The binder, a 117-residue nanobody, covered a patch of loops, with neighboring helices and strands, on the phosphatidylethanolamine-binding protein of Varroa destructor. All structures and effects on binding were computed, not measured. Residues are numbered sequentially along each chain, without an antibody numbering scheme.

Target sequence: MSSIKYHATFLRSVKVLDKCCSWLKQVTGITAVEYPNGFQCALGNILTPTQVRDQPKVSWTAEPGALYTLVMADLDAPCREEPTLKEVKHWVVGNIENGQLDRGETLVGYRGSRPPKNSGLHRYVFLLYKQAGRITFGETPIPSNSREGRFKWKVRDFARKHCLGEPVAGNFYQAEWEPYVDEWKATEGL

Starting binder: QVQLQESGGGLVQPGGSLRLSCAASGSISSDYNMGWYRQAPGKQREPVAISLPLGRTFYAEPVKGRFTISRDNAQNKVYLQMNSLKPEDTAVYYCWLFDLERDKNSWGQGTQVTVSS

Modelled complex:
């Protein structure tokens, strides 16, 4: 029963994805999102860009034989008050079989939080969709080291395009700029 | 506005125990997270323990089995029982509240915990 209330709480936290959209009605669980060194998502806790730099483990109770799509997005780009670049896709993996994320089809490579200086906290949401069957996505892949094609995305339009229905589970954390973000950008040359 | 009042920090020997308390007051929604973060000298602020409204809890790996978070929803309080303390637990501990309906974060002023022989 705690999953039902956390489900309603999660839906309120992500309602800004589409304030008029009724398709985001049921998220039945909380995905486990575990970063290296034991850092975890806990429905809006604050983590630093350093703590979420590397790809996390994400787990859920998968139905036998089912395929899943995992989405990670920033809801608050460039800032929460005026999110004109939302949504920013940070990770998208489709056709995940047996809960084995590393064997899924990566459409958008994982890119950790790099929020702008003085933009406050950004919400980074994970959404899990159960697929009706295997999908030929037809999306141009975006590698982990590229920002191109990540901005002004609509998770709802993506879900509708691929007939993903409502998310079945989710989680999120918040993060804000720290000096490491600028050091990271300089190192990558991006 | 939400105000967070922390207490219970101090100096303790390795292997000892402390109990931190935090009381929240002000305009708080019915759904909110409360928890504890810490920041050691020269290190980043990191989550320690988080309590969700219905009692589900999350712990950082270094404190699992030693720290216990508990929550009094009627009084809007959260507690952190810290057992088997180690020098590595030395940090400023911050109470944190996230209002899930308003998407608003609130922080306490911090309380020092020092574990030293």
């Amino acid at each position: 029963m705690s999953s039902i209330k956390y489900h309603a709480t999660f839906l309120r936290s992500v309602k800004v994805l589409d304030k008029c959209c009724s398709w985001l009605k049921q998220v039945t669980g909380i995905t486990a999102v575990e970063y290296p060194n034991g850092f975890q998502c806990a429905l809006g806790n604050i983590l630093t860009p350093t703590q979420v730099r590397d790809q996390p483990k994400v787990s859920w109770t998968a139905e036998p034989g089912a395929l899943y799509t995992l989405v990670m997005a920033d809801l608050d780009a460039p800032c929460r008050e005026e999110p004109t670049l939302k949504e920013v896709k940070h990770w998208v993996v489709g056709n995940i079989e047996n809960g084995q994320l590393d064997r899924g089809e990566t459409l958008v490579g994982y890119r950790g939080s790099r929020p702008p200086k003085n933009s406050g906290l950004h919400r980074y949401v994970f959404l899990l969709y159960k697929q009706a069957g295997r999908i030929t996505f037809g999306e141009t892949p975006i590698p982990s080291n590229s920002r191109e094609g990540r901005f002004k995305w609509k998770v709802r339009d993506f879900a509708r395009k691929h007939c993903l229905g409502e998310p079945v589970a989710g989680n999120f954390y918040q993060a804000e700029w720290e000096p490491y973000v600028d050091e990271w950008k300089a190192t990558e040359g991006l | 506005q939400v105000q967070l009042q922390e207490s219970g920090g101090g100096l303790v020997q390795p292997g000892g125990s402390l109990r931190l308390s935090c009381a929240a007051s002000g305009s708080i929604s019915s759904d909110y997270n409360m928890g504890w973060y810490r920041q050691a000298p020269g290190k980043q602020r990191e989550p320690v323990a988080i309590s969700l409204p219905l009692g589900r809890t999350f712990y950082a790996e270094p404190v699992k089995g030693r720290f216990t978070i508990s929550r009094d929803n009627a009084q809007n309080k959260v507690y952190l029982q810290m057992n088997s303390l180690k020098p590595e637990d030395t940090a400023v501990y911050y109470c944190w509240l996230f209002d899930l309906e308003r998407d608003k974060n609130s922080w306490g002023q911090g309380t020092q915990v020092t574990v030293s022989s």

Trial 1 made Y59V/F98E in the starting design. The backbone of the binder's Tyr59 had hydrogen-bonded to target Gln40, and Phe98 in CDR3 had rested against target Gly44, Phe172 and Gln174. The variant's predicted affinity for the target decreased sharply, and it could not be placed reliably. Burying a carboxylate where a ring had sat was a plausible cost, though the two mutations were not separated.

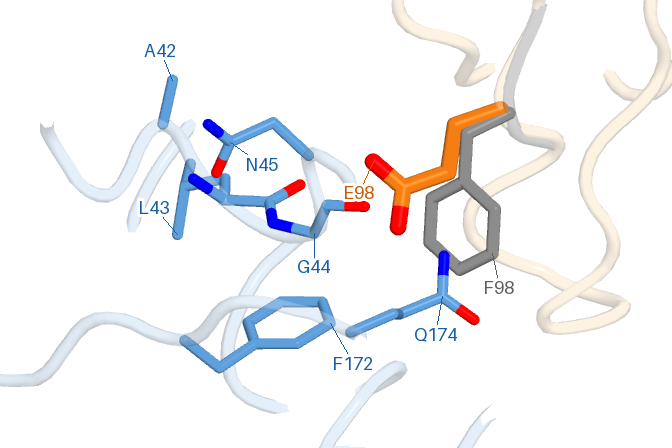
F98E overlaid on the earlier pose near target Gly44, Phe172 and Gln174, with the old side chain gray, the new one orange and target residues blue. Dashes in these pictures mark polar contacts in a single prediction; the text goes by what most predictions agree on, which may be fewer bonds.

Trial 2 made L52F/L100F, replacing leucines that touched target Tyr6 (from CDR2) and Thr9 (from CDR3). This form of the binder was predicted to grip the target less tightly. Its position was uncertain; one or both rings may have been too bulky.

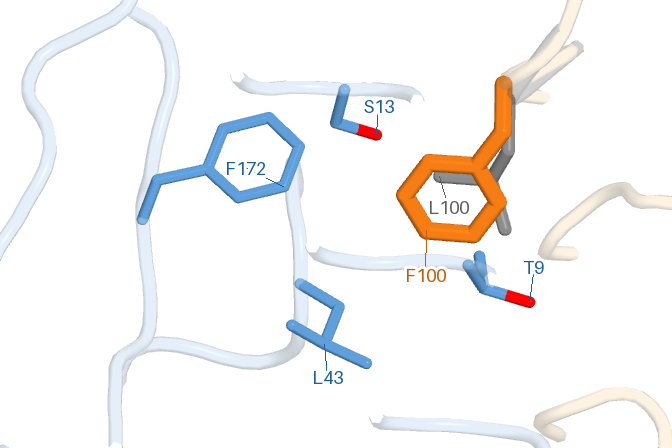
L100F overlaid on the earlier pose near target Thr9, Ser13 and Phe172.

Trial 3 made I50V/L54R/R56G/N105S. In CDR2, Ile50 had contacted target Ala42 and Asn45, Leu54 had met Ser2 and Tyr6, and Arg56 had grazed Tyr6 and Ile30. Asn105 in CDR3 had touched target Ile46 and hydrogen-bonded to Gln174. Predicted binding suffered, and no dependable pose emerged. Three side chains had shrunk and a fourth had gained a charge, so no single cause stood out.

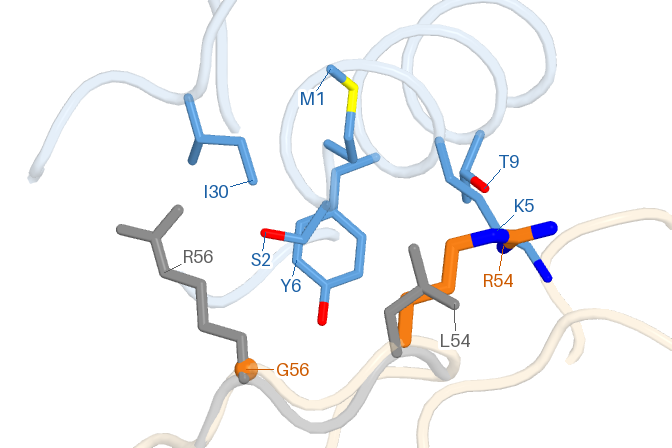
L54R/R56G overlaid on the earlier pose near target Ser2, Tyr6 and Ile30.

Trial 4 made E101R at a CDR3 position with no steady target contact. In the running best, still the starting design, it seemed inconsequential for predicted binding and was not kept. Arg101 lay near the like charge of target Arg12. Elsewhere, the binder's Leu52 reached target Leu43, while its Gln44 lost a hydrogen bond to target Thr48. Position 101 was probably too peripheral in this pose for charge to matter much.

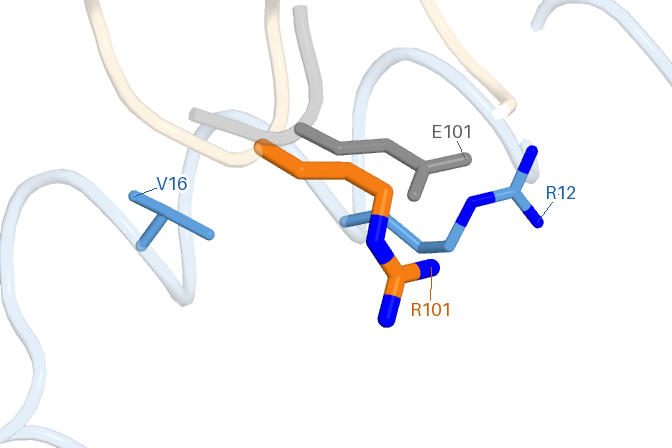
E101R near target Arg12 and Val16.

Trial 5 made Y59W/E101D, changing the tyrosine whose backbone bonded to target Gln40 and the unengaged glutamate. The variant's computed affinity decreased greatly, with no trustworthy placement. Since position 101 had tolerated a charge reversal, suspicion fell on Trp59, although it was not tested alone.

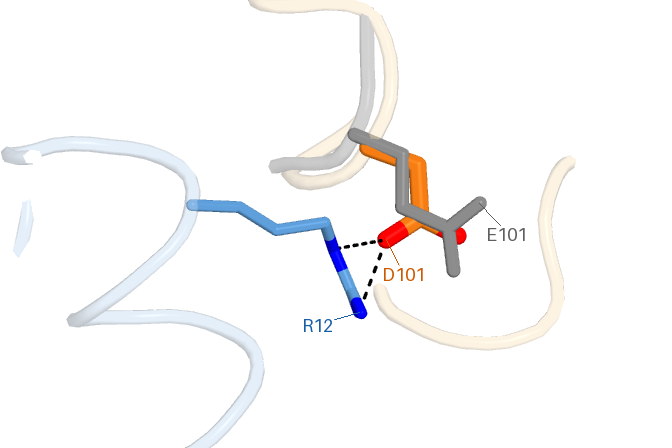
E101D near target Arg12.

Trial 6 made E101K at the same unengaged position. The E101K form was predicted to grip about as tightly, and the running best stood. Lys101 found no lasting partner, which likely explained the indifference, although the binder's Leu52 and Arg56 settled against target Leu43 and Ile30, respectively.

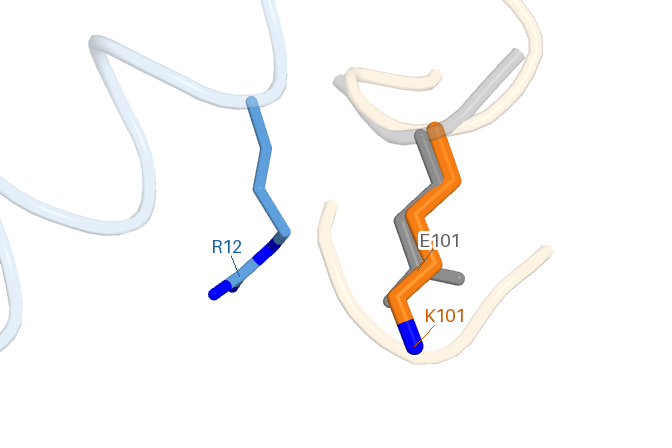
E101K near target Arg12.

Trial 7 made L52R/G55A in CDR2, where Leu52 had leaned on target Tyr6 and Gly55 had only brushed it. Modelled binding suffered badly, and the pose was unresolved. A long, charged side chain may have fitted poorly on this largely nonpolar surface, or the loop may have needed glycine's flexibility.

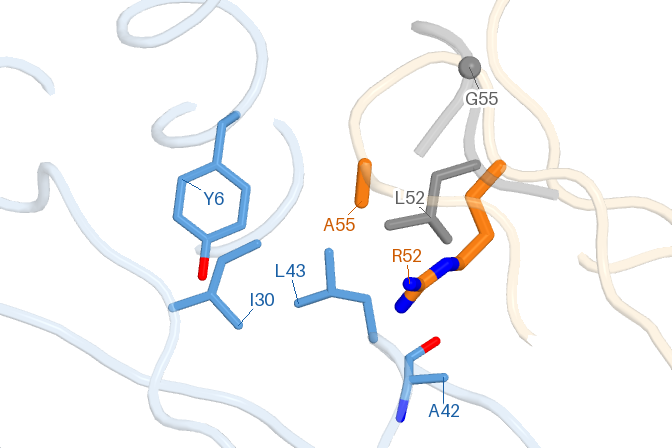
L52R/G55A near target Tyr6, Ile30, Ala42 and Leu43.

Trial 8 made N33V in CDR1, where Asn33 had hydrogen-bonded to the backbone of target Leu43. Placed in the running best, it appeared strongly unfavorable to predicted binding. No convincing complex formed. Valine cannot make that side-chain bond, which the starting pose may have relied on.

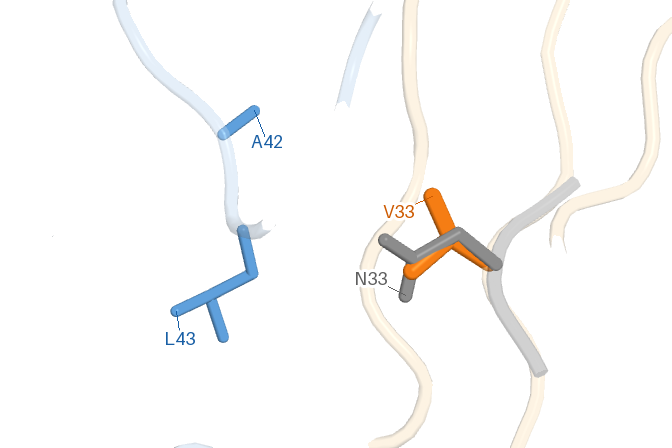
N33V near target Ala42 and Leu43.

Trial 9 made F58Y/E101R. Phe58 in CDR2 had lain against target Ala42, and Glu101 had no regular partner. The variant's predicted affinity increased, and it became the running best. Tyr58 contacted both Ala42 and Gln40, while Arg101 again neared Arg12. The binder's Leu52 gained target Leu43, though Gln44 and Tyr59 lost hydrogen bonds and Asn105 left target Ile46. As E101R alone had been neutral, the tyrosine probably drove the gain, its hydroxyl perhaps suiting the polar edge at Gln40.

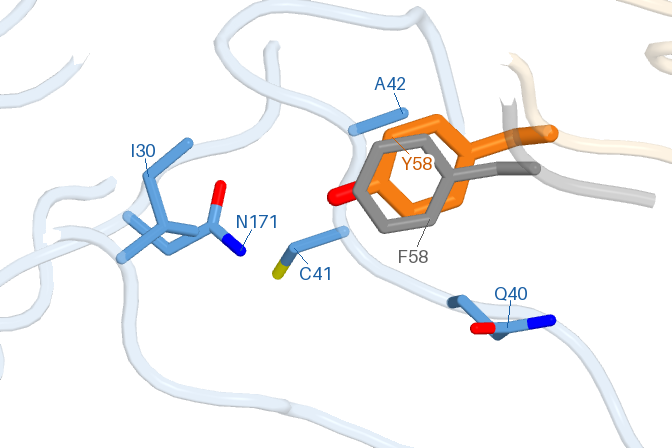
F58Y near target Gln40, Cys41 and Ala42.

Trial 10 made F98L/L100R/R101K/D103T in CDR3. Phe98 had contacted target Phe172 and Gln174; Leu100 had met Thr9, Ser13 and Phe172; and Arg101 had sat near Arg12. Asp103 had formed a salt bridge with target Arg123 and a backbone hydrogen bond to Arg80. This form was expected to grip far less tightly, and it lacked a credible pose. Removing an acid and adding an arginine near a basic patch plausibly hurt, as might losing the ring.

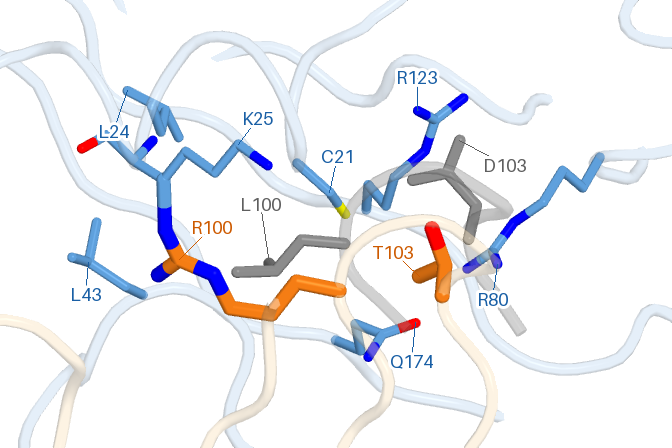
D103T/L100R near target Lys25, Arg80 and Arg123.

Trial 11 made F98Y, altering the ring that lay against target Phe172 and Gln174. Predicted binding improved, and the mutation was carried forward. Tyr98 kept both contacts and added Gly44, while the binder's Trp96 lost touch with target Ile46. Tyrosine likely preserved the aromatic fit while presenting a more polar tip to polar surroundings, though no new hydrogen bond appeared.

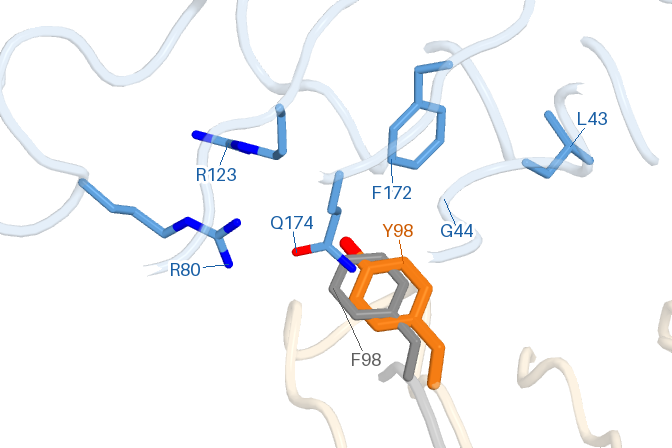
F98Y near target Gly44, Arg123, Phe172 and Gln174.

Trial 12 made R56L. By then Arg56 lay against target Tyr6 and hydrogen-bonded to it through its own backbone. In this running best, the mutation seemed highly unfavorable to computed binding. The variant could not be positioned with confidence; the shorter leucine perhaps failed to hold CDR2 against Tyr6.

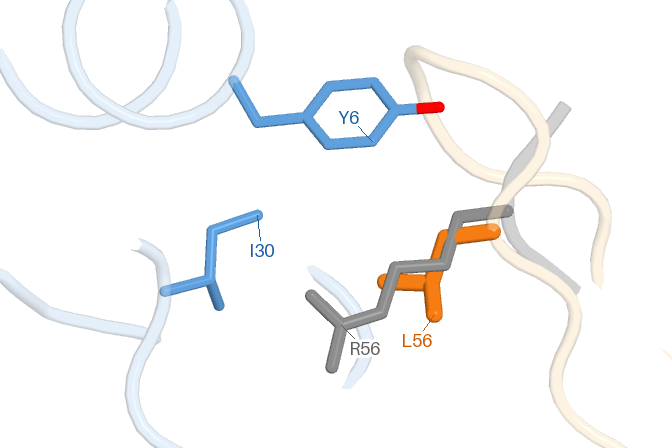
R56L overlaid on the earlier pose near target Tyr6 and Ile30.

Trial 13 made N33S/L52A/R56L/R102K. Asn33 had bonded to the backbone of target Ala42 and Leu43, Leu52 had touched Tyr6 and Leu43, Arg56 had held Tyr6, and Arg102 had no steady contact. The variant's modelled affinity increased, making it the running best. The pose shifted, and Leu56 now lay on target Ile30 and Leu43. Ser33 and Ala52 only skimmed Ala42 and Leu43, and Lys102 stayed free. The binder's Tyr58 gained target Phe39 and its Glu61 gained Gly38, while Ile50 and Tyr58 left Ala42. Given trial 12, Leu56 evidently depended on its companions. The smaller residues at 33 and 52 may have let it reach this hydrophobic patch.

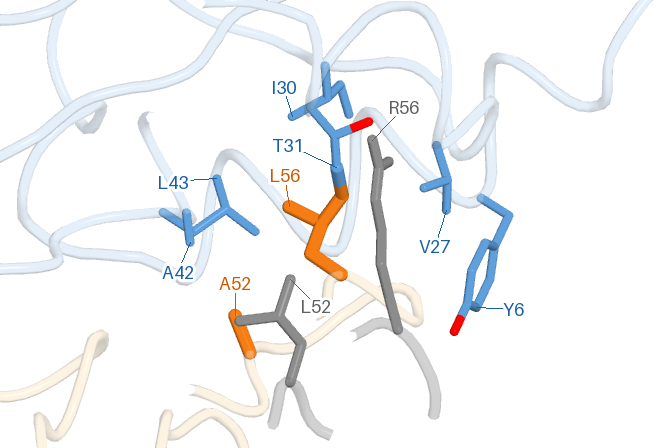
R56L/L52A near target Tyr6, Ile30, Ala42 and Leu43.

Trial 14 made L56I/Y58F/Y98F/R101E. Leu56 had covered target Ile30 and Leu43; Tyr58, Phe39 and Gln40; and Tyr98, Gly44, Phe172 and Gln174. Arg101 had grazed target Ser13 and Lys15. This form was predicted to grip much less tightly. The pose moved, yet both rings kept their partners, Ile56 added Ala42, and Glu101 formed a salt bridge with Arg12. The contacts did not explain the drop, though losing both hydroxyls was consistent with trials 9 and 11.

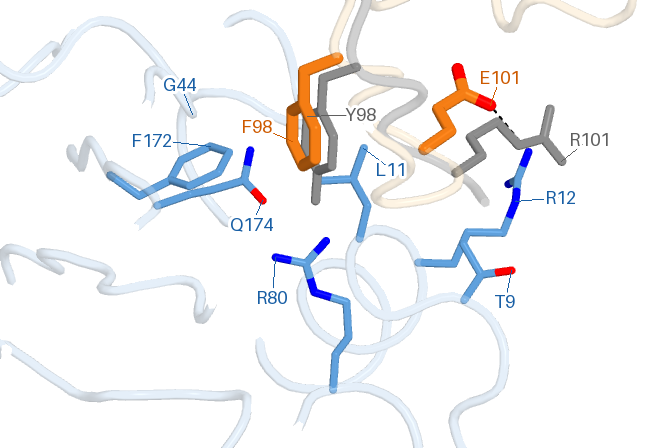
Y98F/R101E near target Arg12, Gly44, Phe172 and Gln174.

Trial 15 made R101Y, replacing the arginine that lightly touched target Ser13 and Lys15. Predicted binding suffered heavily. Tyr101 lay against target Arg80, the pose shifted, and the binder's Glu61 lost target Gly38. The ring may have drawn the binder into a poorer orientation, which arginine and lysine had apparently not done in the starting design.

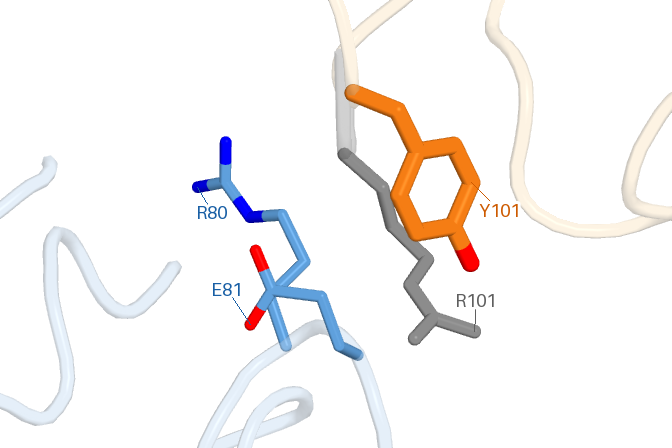
R101Y near target Arg80 and Glu81, with the old binder overlaid on the new pose.

Trial 16 made K104E at a CDR3 position without a stable target contact. It seemed inconsequential for predicted binding and was not kept. Glu104 was equally unengaged, presumably facing solvent.

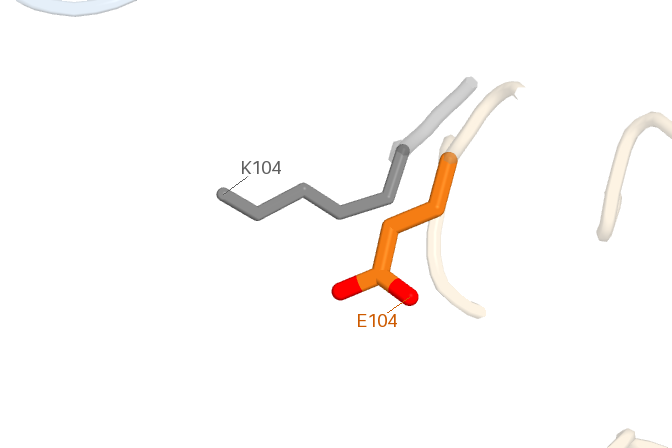
K104E, with no target residue close enough to be drawn.

The best design overall came from trial 13 and carried N33S/L52A/R56L/F58Y/F98Y/E101R/R102K. It was predicted to bind far better than the start, with moderate confidence in the modelled interface.

Final binder: QVQLQESGGGLVQPGGSLRLSCAASGSISSDYSMGWYRQAPGKQREPVAISAPLGLTYYAEPVKGRFTISRDNAQNKVYLQMNSLKPEDTAVYYCWLYDLRKDKNSWGQGTQVTVSS

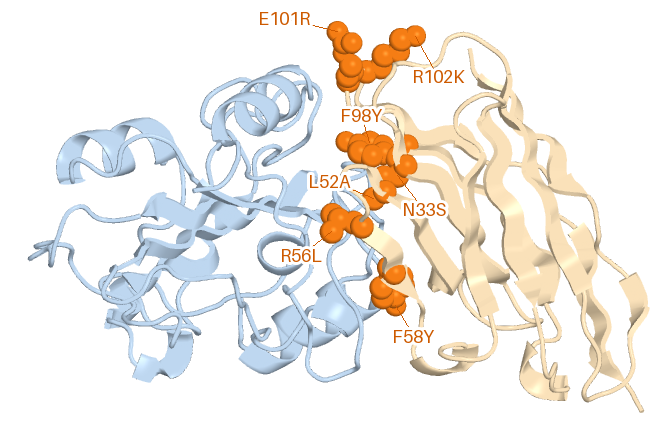
The final complex, with the target pale blue, the binder pale orange and side chains differing from the start as orange spheres.

For this target, the predictions favored tyrosine at binder position 58, against target Phe39 and Gln40, and at 98, against Gly44, Phe172 and Gln174. They favored leucine at 56, on target Ile30 and Leu43, but only in a combination that included small residues at 33 and 52. The binder's Asp103 paired with target Arg80 and Arg123, Asn105 bonded to Gln174, and Leu54 and Leu100 covered Phe10 and Val14/Phe172, respectively; these were changed only within losing combinations. The binder's Tyr37, Trp96 and Trp107, never varied, supplied aromatic packing around target Ile46.

The predictions argued against valine at 33, Leu56 on its own and tyrosine at 101. Less directly, they disfavored bulky residues at 52 or 100, nonaromatic ones at 98, and replacing Tyr59. Charge reversals at 104, and at 101 in the starting pose, made little predicted difference.